Q: The target is a nucleotidyltransferase from Rathayibacter iranicus.

Target sequence: MLDRLLRAARLRPSIALEYLADDIRRLAHDHGLTDVRVFGSSARGTDDERSDVDLLVVAEPAVDFLRLAAFRARAEEILGFPVDVVVDVDGNDTVSGIRREAIPL

Starting minibinder: SLAEFIEAMRAFARDPDPENVREEARYYQEEKYRILYEEGDRLSEAQRRELKAAYREVRRAYDRYADELLRAQ

Modelled complex:
Amino acid sequence: MLDRLLRAARLRPSIALEYLADDIRRLAHDHGLTDVRVFGSSARGTDDERSDVDLLVVAEPAVDFLRLAAFRARAEEILGFPVDVVVDVDGNDTVSGIRREAIPL
Amino acid sequence: SLAEFIEAMRAFARDPDPENVREEARYYQEEKYRILYEEGDRLSEAQRRELKAAYREVRRAYDRYADELLRAQ
């Protein structure tokens, strides 16, 4: 059973996220990030093996760009897919659109 | 234009300006999502793929920059 789950997790990002969500949330917390949400193809269910994982996060108390880059790189290693991370900030129209699509991890 | 934006991203990825790398990488990320959300249905699949691929090059360049800063500390 575990081996089947690991193979399924490599089919597309949304499956990997289903099994590794707690690990990603813990990783985020360790890097000063909270409120991890998924957007893009993984959130819509249209992802495939070539898709990125798109994550929206809150940075506390402020954005630390080095910690953010470290989180992204480590999340890629854990999930096995390219990861892009957007910080949830007020007053940005693009982020507002992302926020509306995003769902809890 | 989309072609000019993609080339700008690739030029940045080849030779990032260390004084501006953070701000430029953030701009490219935000503009990529704006294009995909506001203009995406006017783009071909090939255009969307190339846009995303060019941004991945930007992200890799940013990762190298971040690694260099961490090692300098």

A: All structures and outcomes here are computed predictions, not measurements.

Q: In helix 2 of the binder, Glu30 hydrogen-bonds to target Asn92; in helix 3, Tyr62 grazes target Phe65 and Ala69. Does Glu30Leu/Tyr62His make it bind better?

A: Yes, predicted binding goes up, and this candidate becomes the reference. Leu30 rests against target Val95, and His62 against Phe65. Closer nonpolar contact may explain the gain, though neither edit can be credited alone.

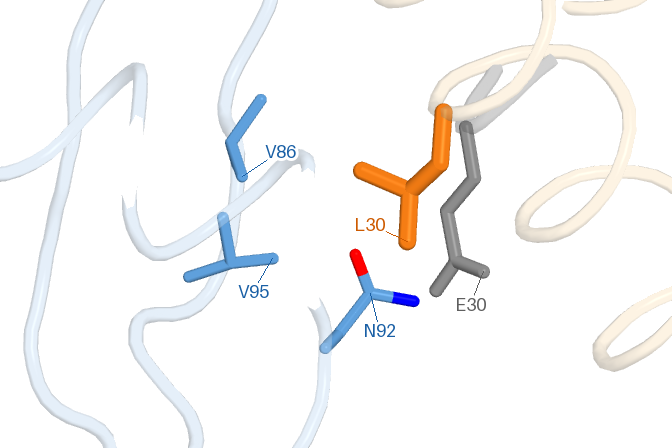
Glu30Leu near target Val86, Asn92 and Val95, with the old side chain gray, the new one orange and target residues blue. Throughout, dashed lines are the polar contacts of just the one model drawn; the discussion ignores those that don't recur across predictions.

Q: Binder Ala66, in helix 3, now lies against target Phe65. Is Ala66Gln favourable or unfavourable?

A: Unfavourable in the prediction, so the reference stays. Gln66 reaches target Phe65, Leu66 and Ala69, but binder Tyr65 and Leu69 lose contact with Phe65. The amide may disturb this nonpolar patch without finding a hydrogen-bond partner.

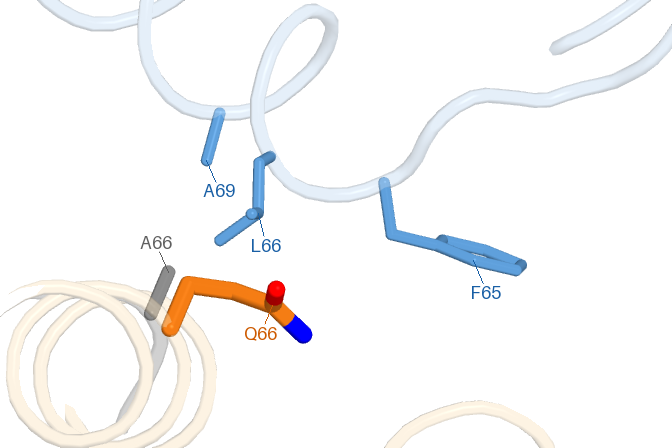
Ala66Gln beside target Phe65, Leu66 and Ala69.

Q: Binder Ala25, in helix 2, has no consistent target contact, while Asp63, in helix 3, forms a salt bridge with target Arg72. Can Ala25Phe/Asp63Ser be regarded as beneficial?

A: Yes, it is predicted to be beneficial, and both edits enter the reference. Ser63 hydrogen-bonds to Arg72, binder Arg56 gains a hydrogen bond to the backbone of target Arg50, and Phe25 makes no lasting contact. The salt bridge seems dispensable, but which edit helps is unclear.

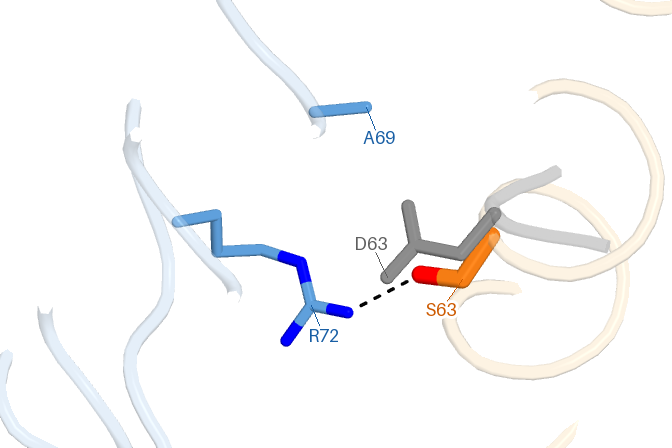
Asp63Ser near target Ala69 and Arg72.

Q: In helix 2, binder Arg26 brushes target Val87, Val89 and Val95. Binder Tyr33 sits against target Phe39, Val86 and Ile98 and hydrogen-bonds to Asp54 and Asp84. With Arg26Tyr/Tyr33Leu, does the binder become less sticky?

A: Yes, far less sticky in the model, so the reference is unchanged. Tyr26 only skims Val89, and Leu33 makes glancing contacts without either hydrogen bond. Losing the tyrosine's ring and hydroxyl is a plausible cause, although Arg26Tyr may contribute.

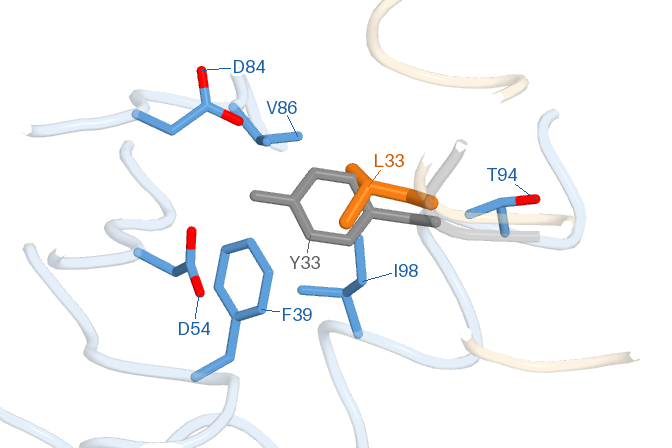
Tyr33Leu among target Phe39, Asp54, Asp84, Val86, Thr94 and Ile98.

Q: Binder Arg22, in helix 2, and Tyr65, in helix 3, both lean on target Phe65. Would you keep Arg22Glu/Tyr65Gly or drop it?

A: Drop it; predicted binding suffers. Glu22 still contacts Phe65, but Gly65 hardly does. Glycine removes an aromatic surface and tends to destabilize helices, though the charge reversal could also matter.

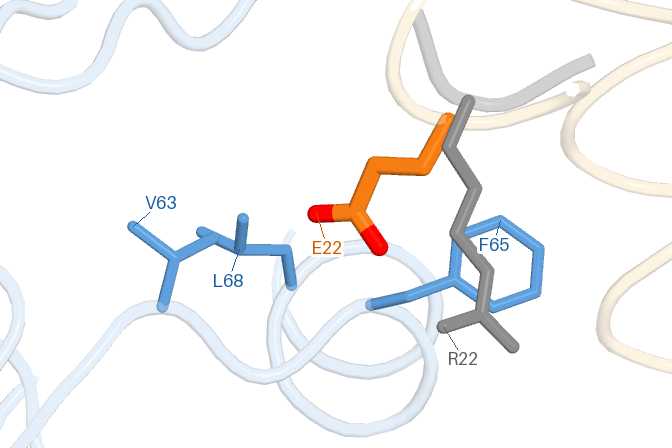
Arg22Glu near target Val63, Phe65 and Leu68.

Q: In helix 3, binder Tyr55 rests on target Asp84 and hydrogen-bonds to it, while Ala66 touches target Phe65. Does Tyr55Asn/Ala66Met improve binding?

A: No, predicted binding is much worse, and the candidate is dropped. No reliable bound arrangement emerges. Asparagine may be too short to reach Asp84, or methionine may crowd the Phe65 patch.

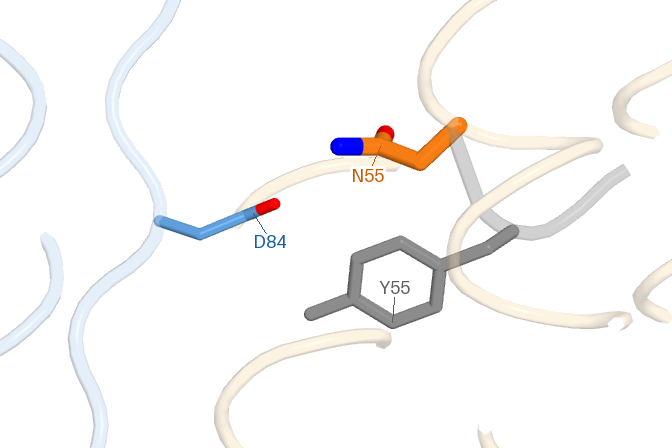
Tyr55Asn near target Asp84.

Q: Binder Tyr37, in helix 2, contacts target Ile98 and hydrogen-bonds to Glu101. Is Tyr37Arg favourable or unfavourable?

A: Neither; it looks neutral in the prediction, so Tyr37 stays. Arg37 touches target Gly97 and forms a salt bridge with Glu101, but also approaches the positive Arg100. Attraction and repulsion may cancel, or the position may matter little.

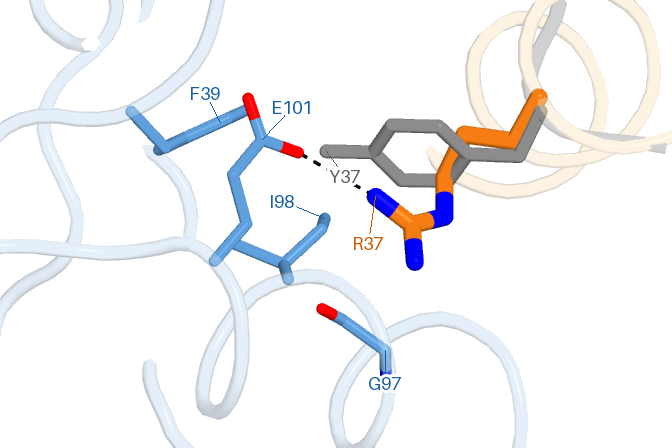
Tyr37Arg near target Phe39, Gly97, Ile98 and Glu101.

Q: Binder Arg34, in helix 2, grazes target Thr94, and Leu70, in helix 3, lies against target Leu66. Is Arg34Met/Leu70Phe beneficial?

A: No, it is predicted to be highly detrimental, and is set aside. The model finds no dependable placement for the binder. Phenylalanine might be too bulky there, but the contacts leave the loss unexplained.

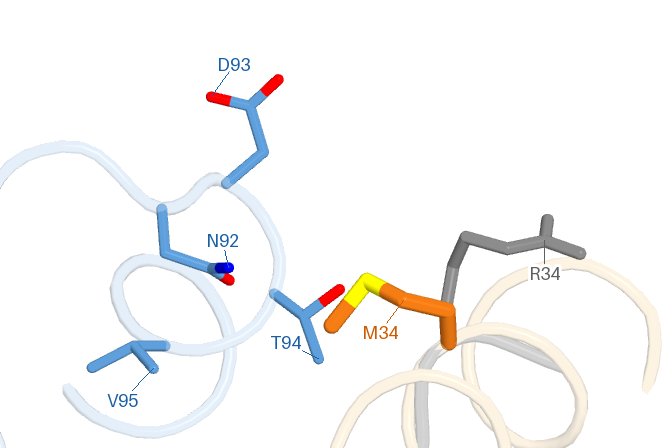
Arg34Met near target Asn92, Asp93, Thr94 and Val95, with the candidate laid onto the reference's pose.

Q: Binder Leu30 touches target Val95, and binder Ala66 touches target Phe65. Does Leu30Trp/Ala66Trp make the binder less sticky?

A: Yes, much less sticky by prediction, so the reference holds. Trp30 meets target Val89, Asn92 and Thr94, and Trp66 meets Phe65, Leu66 and Ala69. However, binder His62 and Tyr65 leave Phe65, and binder Arg59 loses its hydrogen bond to the backbone of target Val83. One or both large rings probably push the binder out of position.

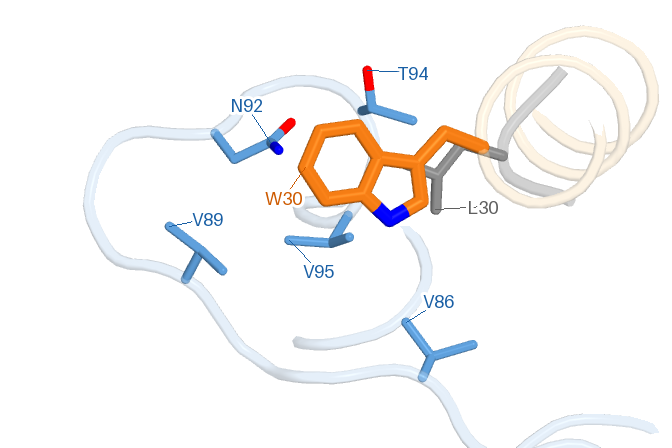
Leu30Trp near target Val86, Val89, Asn92, Thr94 and Val95.

Q: Returning to binder Tyr37, which contacts target Ile98 and Glu101, would you keep Tyr37Ser or drop it?

A: Either way; predicted binding hardly shifts, and the reference retains tyrosine. Ser37 makes no persistent target contact. With arginine also tolerated, this position probably contributes little.

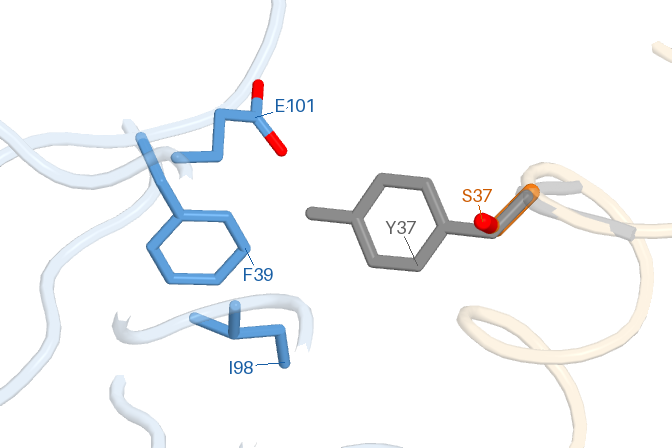
Tyr37Ser near target Phe39, Ile98 and Glu101.

Q: Binder Ala66 still rests on target Phe65, but the reference now includes Phe25 and Ser63. Does Ala66Gln improve binding in this setting?

A: Yes, predicted binding rises, and Gln66 joins the reference. It contacts target Phe65 and Ala69 and now hydrogen-bonds to Arg72, which also forms a salt bridge with binder Asp67. Some contacts go, including binder Lys32's salt bridge with target Asp84. Replacing Asp63 may have freed Arg72 to partner the amide, which would explain why the same edit fares differently here.

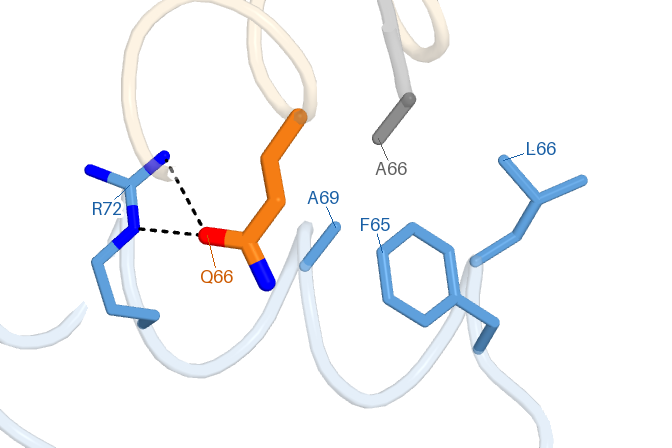
Ala66Gln beside target Phe65, Leu66, Ala69 and Arg72.

Q: Binder Ser63 now hydrogen-bonds through its backbone to target Arg72. Is Ser63Glu favourable or unfavourable?

A: Neither; the predicted effect is neutral, so serine stays. Glu63 lies along Arg72 but comes near the target's negative Glu76. With both charges close by, an acid may gain little overall.

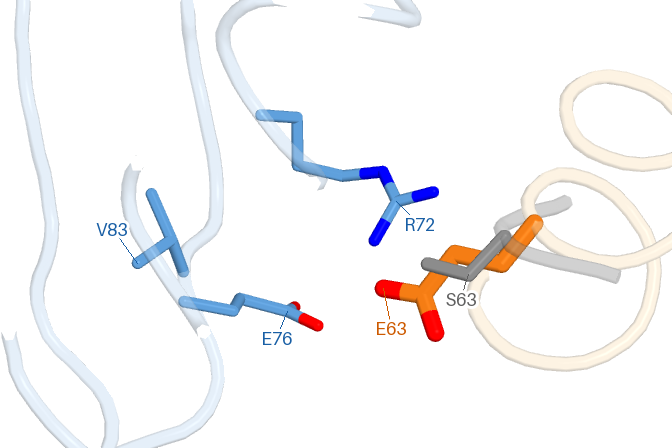
Ser63Glu near target Arg72, Glu76 and Val83.

Q: Binder Arg22 contacts target Phe65, and binder Ser63 has that backbone bond to Arg72. Can Arg22Glu/Ser63Arg be regarded as beneficial?

A: No, it is inconsequential in the prediction, and is not carried forward. Arg63 forms a salt bridge with target Glu76 while lying against the like-charged Arg72, and binder Arg59 gains one with target Asp84. Glu22 still touches Phe65, but binder His62, Tyr65 and Gln66 no longer do. The gains and losses may balance.

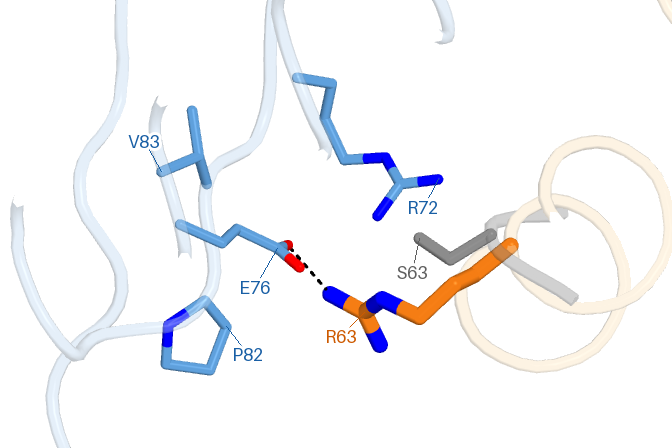
Ser63Arg near target Arg72, Glu76, Pro82 and Val83.

Q: Binder Tyr33 contacts target Phe39, Val86 and Ile98 and hydrogen-bonds to Asp54 and Asp84. With Tyr33Met alone, is the binder less sticky?

A: Yes, far less sticky in the model, so tyrosine stays. No trustworthy complex is predicted. Like leucine, methionine offers a nonpolar surface but cannot donate hydrogen bonds to the aspartates. This site seems to need both.

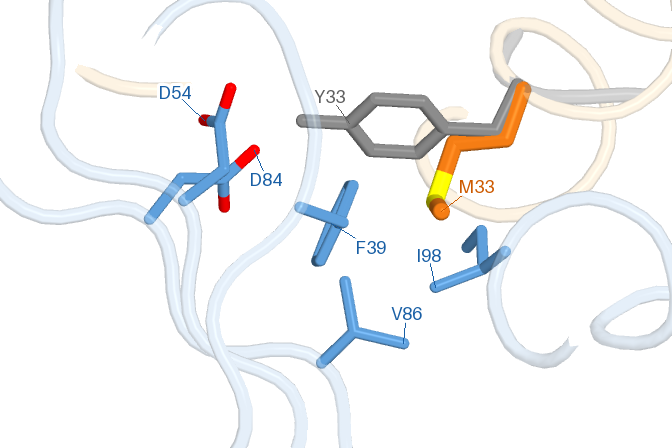
Tyr33Met among target Phe39, Asp54, Asp84, Val86 and Ile98, with the candidate laid onto the reference's pose.

Q: Binder Arg22 leans on target Phe65. Would you keep or drop Arg22Glu on its own?

A: Drop it; predicted binding suffers greatly. Glu22 keeps touching Phe65, but binder His62 and Tyr65 lose it, and Ser63 loses its bond to target Arg72. Arginine's long, positive side chain probably suits the aromatic ring better than a carboxylate does. Since Arg22Glu/Ser63Arg is neutral, Arg63 appears to compensate.

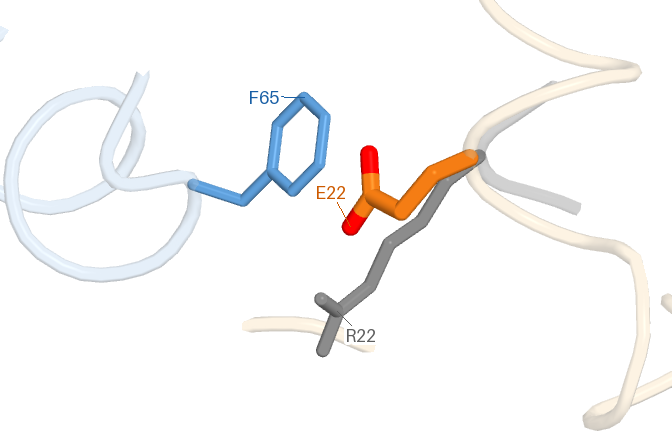
Arg22Glu beside target Phe65.

Q: Binder Arg59, in helix 3, lies against target Asp52 and Asp84, forming a salt bridge with Asp52 and a hydrogen bond to the Val83 backbone. Does Arg59Glu make it bind better?

A: No, predicted binding is far worse, and arginine stays. The binder has no convincing docked position. Glutamate cannot replace those bonds and is probably repelled by this acidic patch.

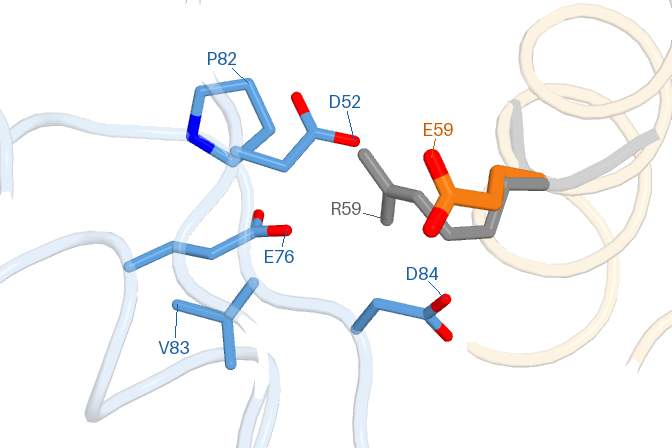
Arg59Glu near target Asp52, Glu76, Pro82, Val83 and Asp84, with the candidate laid onto the reference's pose.

Q: Which design is best overall?

A: The one carrying Ala25Phe/Glu30Leu/Tyr62His/Asp63Ser/Ala66Gln. It is predicted to bind far better than the starting design, with a confidently modelled interface.

Final sequence: SLAEFIEAMRAFARDPDPENVREEFRYYQLEKYRILYEEGDRLSEAQRRELKAAYREVRRAHSRYQDELLRAQ

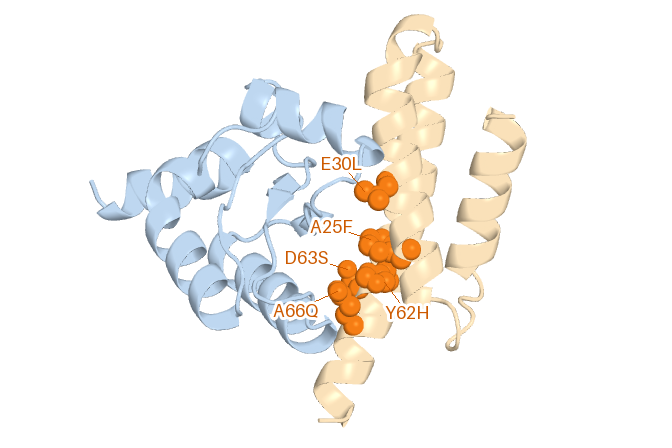
The whole final complex, with the target pale blue, the binder pale orange and side chains that differ from the start as orange spheres.

Q: What does this target want from a binder?

A: The predictions favor hydrogen-bond donors and positive charge facing the target's Asp52, Asp54 and Asp84. The clearest anchors are binder Tyr33, which combines a ring for nonpolar contact with a hydroxyl for the aspartates, and binder Arg59. Binder Gln29 and Tyr55 also hydrogen-bond to Asp84, though their individual importance is unresolved.

Around target Phe65, they favor arginine at binder position 22, with His62, Tyr65 and Leu69 supplying further contact. Glutamine suits binder position 66 when it can reach target Arg72, as it does with serine at 63. Binder positions 37 and 63 otherwise tolerate varied side chains, and Leu30 and Phe25 help only as far as their paired edits show.

The predictions argue against aliphatic replacements for Tyr33, glutamate at 59, glutamate at 22 without compensation, and tryptophans together at 30 and 66. An added contact seems worthwhile only if the anchors stay in place.